The target is a bacterial glutaredoxin, with this sequence: MIRLYQYDTCPYCQRVIRTIESLGLVLGKDVEYVEASYGTPGRAEVVKLGGQSQVPFLVDGTVQMYESADIISYLRSKYT

The starting antibody Fv, numbered sequentially along each chain, is: VH: QVQLQESGPGLVKPSETLSLTCTVSGFTHKNYQDHWVRQAPGKGLEWLGVIQNNGKTNYNTPFTSRLTISVDTSKNQFSLKLSSVTAADTAVYYCARVVLAGLEHWGQGTLVTVSS VL: EIVLTQSPDFQSVTPKEKVTITCRASQSVENRLHWYQQKPDQSPKLLIKHASKLESGIPSRFSGSGSGTDFTLTINSLEAEDAATYYCQQLKEWPLTFGQGTKLEIK

Co-folded model of the target and the binder:
């Protein structure tokens, strides 16, 4: 199951979420959203894994990435 | 196109440090992982370790005390140092880069022989 | 550490035949499994990603299937240039691991 670190009002996060929905990925089955607004445990995990306090951030096993455009390309390569 | 090229000495004496450099050319993506993989003569592929674009490393368990992977972004290079080598470290060493999903780009490989 | 066990280790094959290679993981890797082809004196080449997604430029006679612990690489109509060693690799967790390899030779 893929993890996406995000928060509700993040515009770049919403771009990724819309792509997830358009690909037909099922929340809780294909993807899990992790709350990662400033000061949350999810934000601390993003910094620990990726080294920067930035979202959206994707984790898929040993694959991890920042940047909504790259995340969208990855999801499309995997699910289309 | 991304191209990778290994360089370094082909012969290393036992107990010394094996040192290799991978030079990367082509477009640089923001997200990537740079890996070292080796293959002893007649044997399979062995993953050694990774350095991510944020500088974080992961090493295969047998190598954690001997292996260092580093990056020089000003030269578009990443490097491998393996200390205290023995004949068991004789192998073809490959550098490889993950851009999206897998080891999509590989160097041609360089043979390193550990011998007196 | 996740151990990948391929079967068979070696197979002598005839052109045009269907060839099946298996990879078994010691624990679930979900679909985080890739296949590589390595010809003699060459670097490995990515064939299949995410268990079943054909890499760009790879002939359609190659296909991958499976999830969890059991995976299959299939060559539907073997060609002479397919003589090579094939490796599976898991990317679920560190350390990354490869299967021991399956060598295909042409009869």
């Amino acid at each position: 199951m893929i993890r996406l670190y995000q928060y509700d009002t993040c515009p770049y996060c919403q771009r990724v979420i819309r792509t997830i929905e358009s690909l037909g990925l099922v929340l809780g089955k294909d993807v899990e959203y992790v709350e990662a607004s400033y000061g949350t445990p999810g934000r601390a995990e993003v910094v620990k894994l990726g080294g920067q306090s930035q979202v959206p951030f994707l984790v898929d096993g040993t694959v991890q990435m920042y940047e909504s455009a790259d995340i969208i390309s990855y999801l499309r390569s995997k699910y289309t | 196109q991304v191209q990778l090229q290994e360089s370094g000495p082909g012969l290393v004496k036992p107990s010394e440090t094996l040192s290799l450099t991978c030079t990367v050319s082509g477009f640089t993506h923001k997200n990537y992982q740079d890996h070292w993989v080796r293959q002893a003569p007649g044997k399979g592929l062995e993953w050694l370790g990774v350095i991510q674009n944020n500088g974080k490393t992961n090493y295969n368990t047998p190598f954690t005390s001997r292996l260092t992977i580093s990056v020089d972004t000003s030269k578009n290079q990443f490097s491998l140092k393996l200390s205290s080598v023995t004949a068991a470290d004789t192998a073809v060493y490959y550098c490889a880069r993950v851009v999206l999903a897998g080891l999509e780009h590989w160097g041609q490989g360089t043979l390193v022989t550990v011998s007196s | 550490e996740i151990v990948l066990t391929q079967s068979p280790d070696f197979q002598s094959v005839t052109p045009k035949e269907k060839v099946t290679i298996t990879c078994r993981a010691s624990q679930s890797v979900e679909n985080r499994l890739h296949w590589y082809q390595q010809k003699p004196d060459q670097s490995p080449k990515l064939l299949i990603k995410h268990a079943s997604k054909l890499e760009s430029g790879i002939p359609s006679r190659f296909s991958g299937s499976g999830s969890g612990t059991d995976f299959t690489l299939t060559i539907n109509s073997l060609e002479a240039e397919d003589a090579a060693t094939y490796y599976c690799q898991q990317l679920k967790e560190w350390p990354l691991t490869f299967g021991q390899g399956t060598k295909l030779e042409i009869k």

Every structure and every effect we discuss comes from a computer prediction of the complex, and none is measured.

Round one is VH N53S, and predicted affinity stays about level. Neither asparagine nor serine at this CDR-H2 position keeps up a contact with the target, so there appears to be little to gain or lose. The starting design remains our parent sequence, the one on which the next substitution is made.

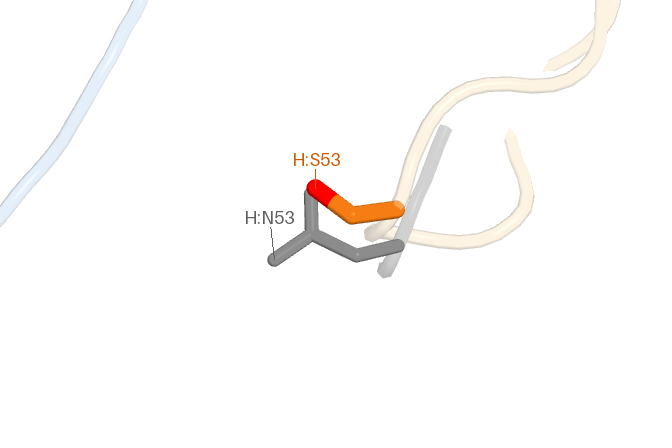
VH N53S, with the old side chain gray and the new one orange; target residues are blue in the close-ups, but none is near enough to appear here. These views use one predicted model apiece and draw its polar contacts as dashes; some don't hold up in repeat predictions, and the text doesn't count them.

In round two, VL N31D, predicted affinity rises. Asn31 in CDR-L1 only grazes the target's Lys78, whereas aspartate, with much the same shape, forms a salt bridge to it. The new negative charge also lies near target Asp60, but the attraction apparently outweighs that repulsion. VL Asp31 joins the parent sequence.

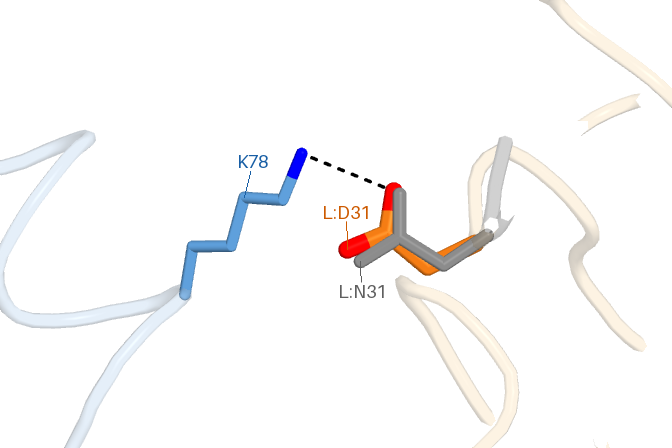
VL N31D beside target Lys78.

Next door, VL R32P makes the modelled interface deteriorate. Arg32 in CDR-L1 lies against target Asp60 and Gly61 and pairs its charge with the aspartate. Proline is short and uncharged, and scarcely reaches Asp60. Losing both the salt bridge and the packing is the likely cost, and the arginine stays.

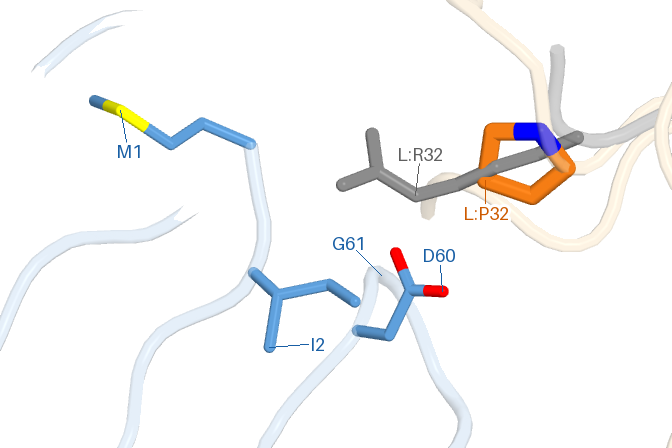
VL R32P with target Met1, Ile2, Asp60 and Gly61.

Round four brings VL W94T, and predicted affinity falls sharply. The broad ring of Trp94 in CDR-L3 rests on target Thr62, which the much smaller threonine only brushes. Elsewhere, VH Asn54 loses a hydrogen bond to the backbone of target Leu49. The tryptophan may therefore help seat the whole Fv as well as cover Thr62, and we keep it.

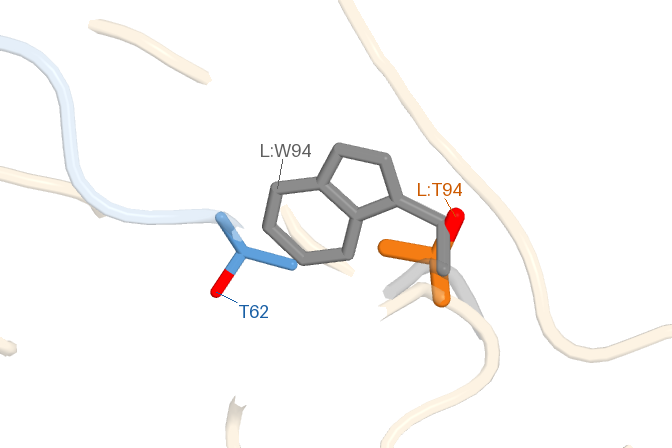
VL W94T next to target Thr62.

With VL L96V in round five, the modelled interface is about as good as before. Leu96, also in CDR-L3, sits against the same target Thr62. Valine is one carbon smaller and makes only glancing contact, which suggests that close packing from this position is not essential. The parent sequence retains leucine.

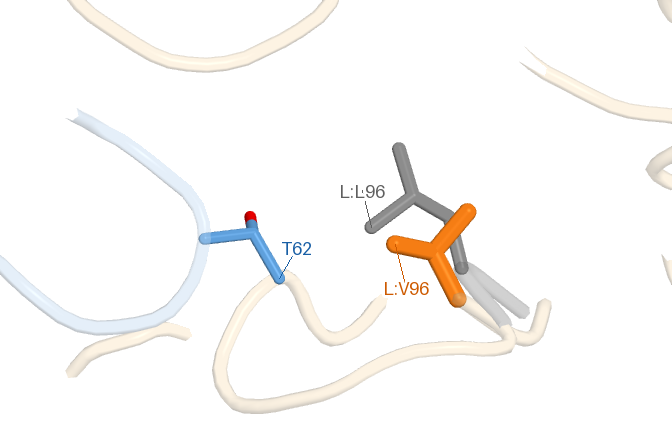
VL L96V and target Thr62.

Round six, VL L96F, produces a large fall in predicted affinity. Phenylalanine still packs against target Thr62, but contacts disappear across the other chain. VH Gln52 loses its hydrogen bond to target Gln64, VH Asn54 loses its bond to the backbone of target Gly50, and VH Leu100 leaves target Tyr74. A plausible reading is that the ring needs more room than there is and shifts the target. Leucine stays.

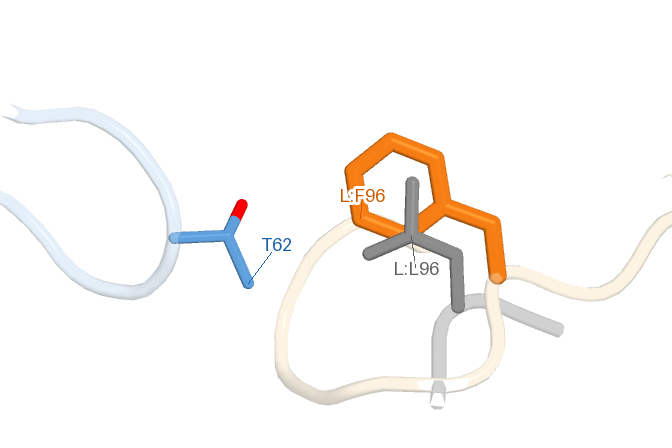
VL L96F alongside target Thr62.

In round seven the substitution is VL D31F, and the modelled interface deteriorates. The salt bridge to target Lys78 goes, and phenylalanine finds no lasting contact in its place. VH Lys56 also loses a hydrogen bond to the backbone of target Lys48. Relieving the repulsion near target Asp60 seems poor compensation, so aspartate is retained.

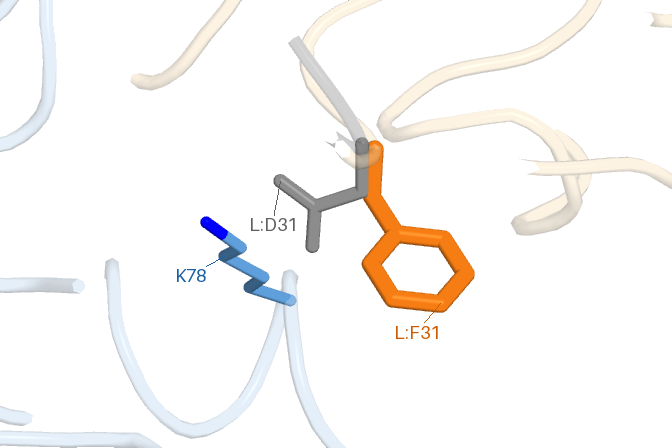
VL D31F with target Lys78.

Round eight takes us to CDR-H1 with VH N31Y, and predicted affinity falls. VH Asn31 nestles against target Met65 and Tyr66 while hydrogen bonding to the Tyr66 backbone and to Asp70. Tyrosine keeps only the packing with Tyr66, and VH Leu100 comes away from target Tyr74. A compact amide can both donate and accept hydrogen bonds at short reach, which probably suits this spot better than a long aromatic group. We keep asparagine.

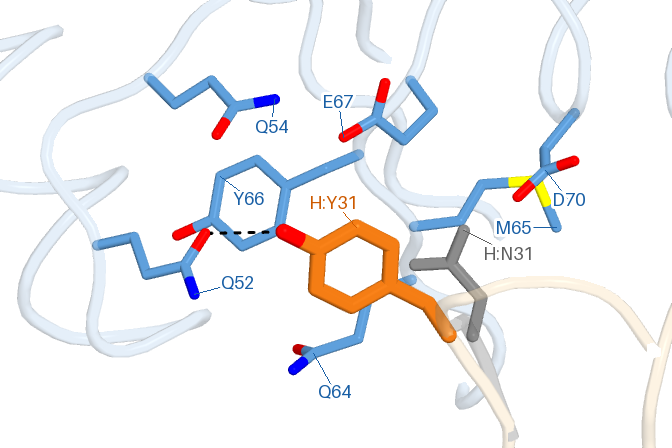
VH N31Y among target residues including Met65, Tyr66, Glu67 and Asp70.

For VL K92E, in round nine, the modelled interface improves. Lysine and glutamate at this CDR-L3 position both just skim target Gly61 and Thr62, so the contacts do not explain the gain. Reversing a charge could act through longer-range electrostatics or through the loop's own conformation, but that is conjecture. VL Glu92 is carried forward with VL Asp31.

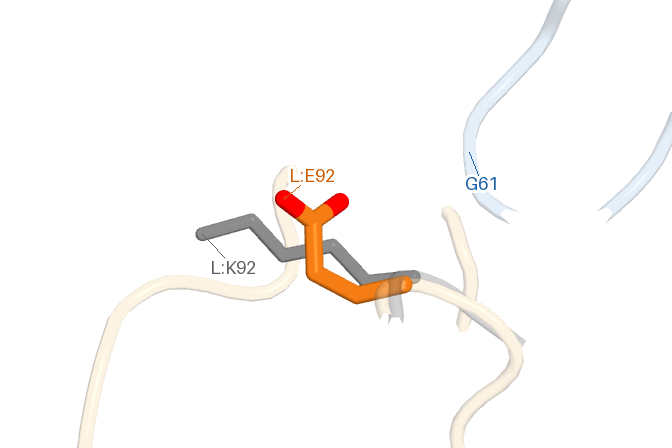
VL K92E near target Gly61.

Round ten is VH A101P, and predicted affinity rises. Alanine at this CDR-H3 position has no persistent partner, while proline settles against Asp70, Ser73 and Tyr74 on a target helix. Its neighbour VH Leu100 now packs against Val63 and Met65 on a target strand, although VL Lys49 gives up a hydrogen bond to target Ser77. Proline offers a nonpolar ring and restricts the backbone, so it may both add contact and hold the loop in a useful shape. It enters the parent sequence.

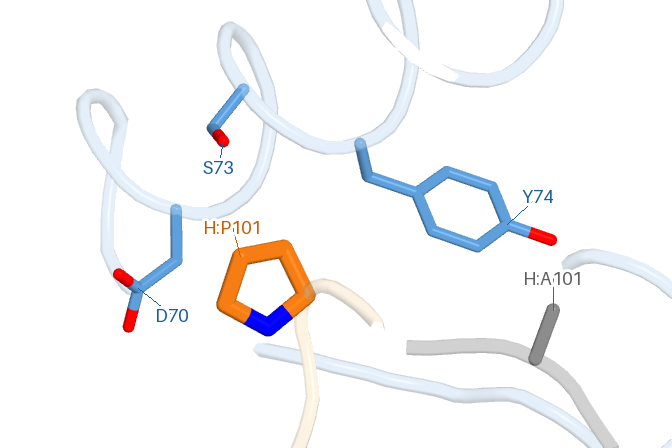
VH A101P with target Asp70, Ser73 and Tyr74, the old binder superimposed on the new pose.

VH Q33V, in round eleven, leaves predicted affinity essentially unchanged. Gln33 in CDR-H1 hydrogen bonds to the backbone of target Thr62, which a valine side chain cannot do. VH Asn31 also loses its packing with target Met65, and VH Asn54 loosens its hold on target Leu49 and Gly50. A hydrogen bond gained between VH Gln52 and target Gln64 may offset some of this, though the contacts do not fully account for the tie. Glutamine stays.

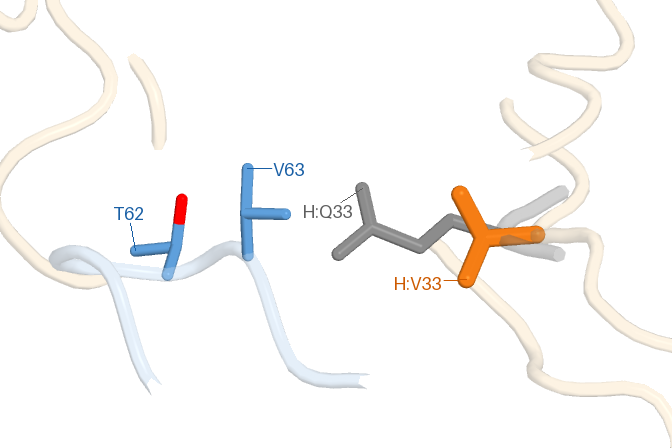
VH Q33V beside target Thr62 and Val63.

In round twelve, VH L100F, the modelled interface holds steady. Leucine and phenylalanine in CDR-H3 both lie on target Val63 and Met65. This hydrophobic patch seems to accommodate the larger side chain without rewarding it, and the parent sequence keeps leucine.

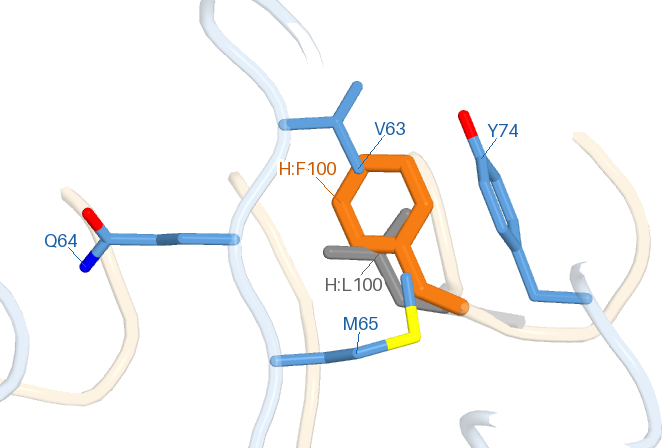
VH L100F with target Val63, Gln64, Met65 and Tyr74.

At the same position, round thirteen tries VH L100N, and predicted affinity hardly moves. Asparagine leaves target Val63 and Met65 for Tyr74, and VH Pro101 loses its packing along the target helix. In exchange, hydrogen bonds form from VH Gln52 to target Gln64 and from VL Lys49 to target Ser77. This looks like an alternative arrangement of similar quality, with polar contacts replacing packing. The parent sequence is unchanged.

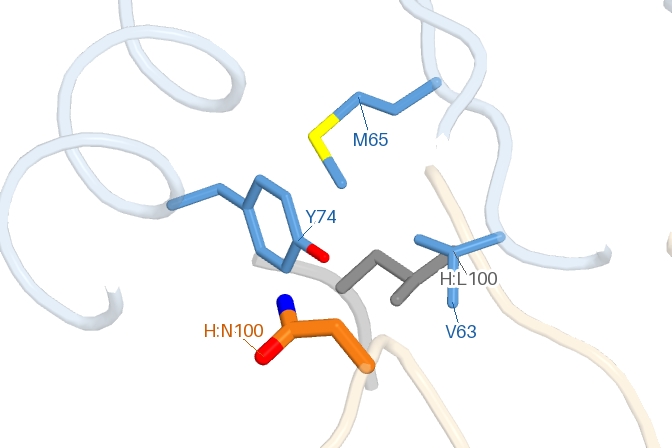
VH L100N with target Val63, Met65 and Tyr74, the old binder overlaid on the new pose.

Round fourteen, VL E93D, makes no real difference to the modelled interface. Both acidic residues sit at the fringe of target Thr62. Shortening this CDR-L3 side chain preserves its charge and removes no substantial contact, which is probably why it matters so little. Glutamate remains.

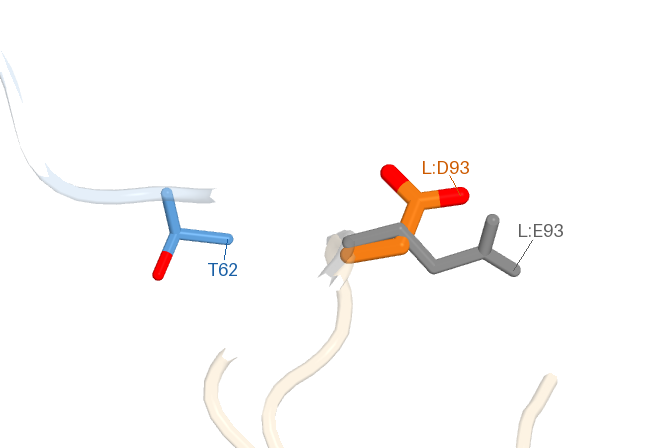
VL E93D near target Thr62.

With VL R32N in round fifteen, predicted affinity falls. In the current parent sequence, Arg32 hydrogen bonds to the backbone of target Met1, besides packing against Asp60 and Gly61 and forming its salt bridge. Asparagine offers just a hydrogen bond to Asp60. A short, neutral polar group apparently cannot replace arginine's reach and charge, so the substitution is dropped.

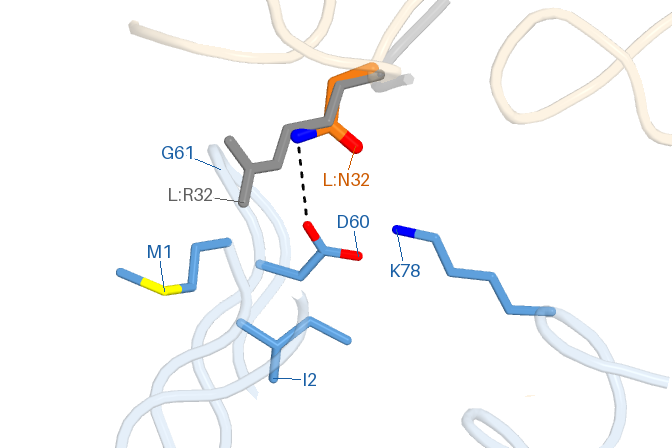
VL R32N among target Met1, Ile2, Asp60, Gly61 and Lys78.

Round sixteen is VL L91I, and predicted affinity is much the same. This CDR-L3 residue hydrogen bonds to target Thr62 through its main chain, including a backbone-to-backbone bond, and isoleucine preserves that arrangement. VH Leu100 slips off target Met65 at no evident cost. The swap is probably tolerated because the backbone does the work here. We stay with leucine.

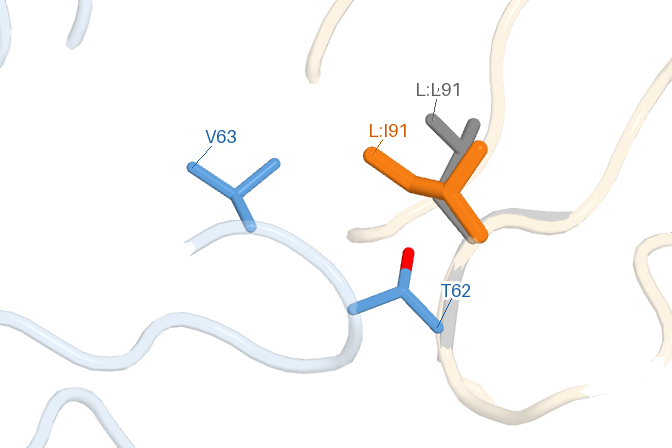
VL L91I next to target Thr62 and Val63.

In round seventeen, VL R32W, the modelled interface deteriorates severely. Tryptophan covers target Asp60, Gly61 and Val63, but supplies neither the salt bridge nor the hydrogen bond to target Met1. VL Leu91's neighbourhood is not the only region to consider, since VH Leu100 loses target Met65 and VL His50 loses target Tyr74. The bulky ring may disturb surrounding packing on top of removing the charge, which would explain why it fares worse than proline or asparagine. Arginine is retained.

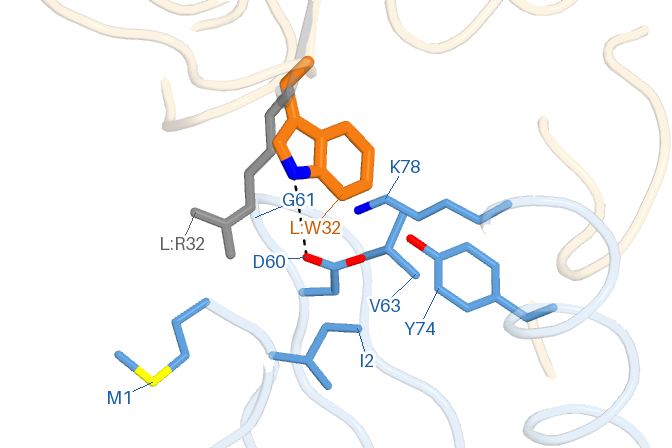
VL R32W with target residues including Met1, Asp60, Gly61, Val63 and Tyr74.

Round eighteen brings VL L96Y, and predicted affinity falls steeply. Tyrosine keeps the packing against target Thr62 and even adds a hydrogen bond to it. However, VH Asn54 loses its bond to the backbone of target Gly50, VH Leu100 leaves target Met65, and VL Arg32 ends up near the like charge of target Lys78. As with phenylalanine, an aromatic ring here seems to fit only at the expense of other contacts. Leucine stays.

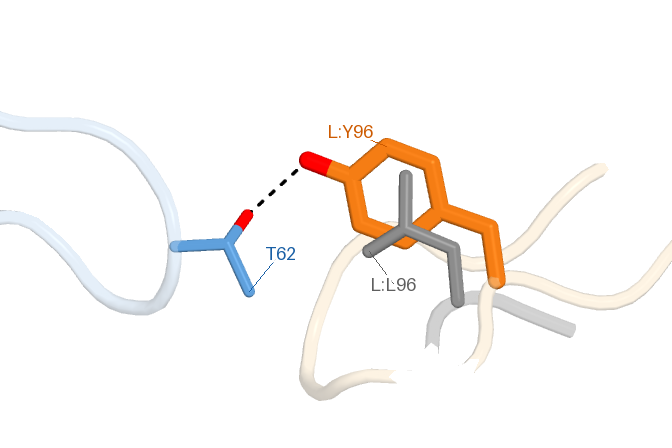
VL L96Y beside target Thr62.

The best design of the series thus carries VL N31D + VL K92E + VH A101P. Its modelled interface ranks far above that of the start and is predicted with confidence.

Its sequence is: VH: QVQLQESGPGLVKPSETLSLTCTVSGFTHKNYQDHWVRQAPGKGLEWLGVIQNNGKTNYNTPFTSRLTISVDTSKNQFSLKLSSVTAADTAVYYCARVVLPGLEHWGQGTLVTVSS VL: EIVLTQSPDFQSVTPKEKVTITCRASQSVEDRLHWYQQKPDQSPKLLIKHASKLESGIPSRFSGSGSGTDFTLTINSLEAEDAATYYCQQLEEWPLTFGQGTKLEIK

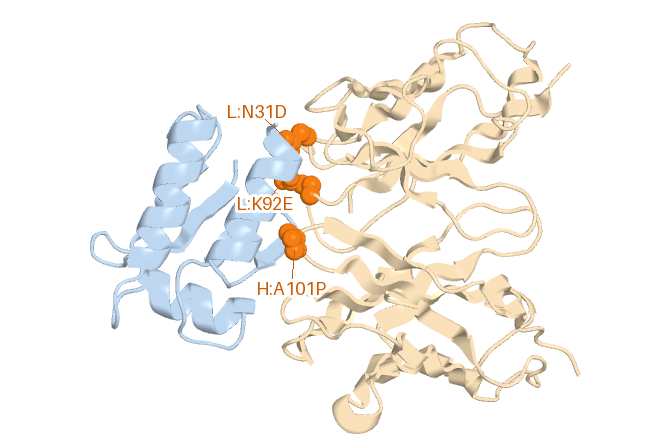
The whole final complex, with the target pale blue, the binder pale orange and the side chains that differ from the start as orange spheres.

So what does this glutaredoxin want from a binder? The predictions favor complementary charges in CDR-L1: arginine at VL 32 for target Asp60, and aspartate at VL 31 for target Lys78. Around target Thr62, they favor a broad tryptophan at VL 94 and a modest aliphatic side chain, leucine or valine, at VL 96, with the backbone of VL 91 supplying hydrogen bonds. Glutamate is preferred to lysine at VL 92, for reasons the contacts leave open.

On VH, the predictions favor a compact asparagine at position 31, bonding to target Tyr66 and Asp70, and proline at position 101 against the target helix that bears Tyr74. There is more freedom at VH 33, 53 and 100 and at VL 91 and 93, at least for the substitutions tried.

What they disfavor is giving up either CDR-L1 salt bridge, shrinking VL Trp94, or placing an aromatic ring at VL 31, VL 32, VL 96 or VH 31. A larger side chain can look well packed locally while costing contacts elsewhere, so each substitution has to be judged across the whole modelled interface.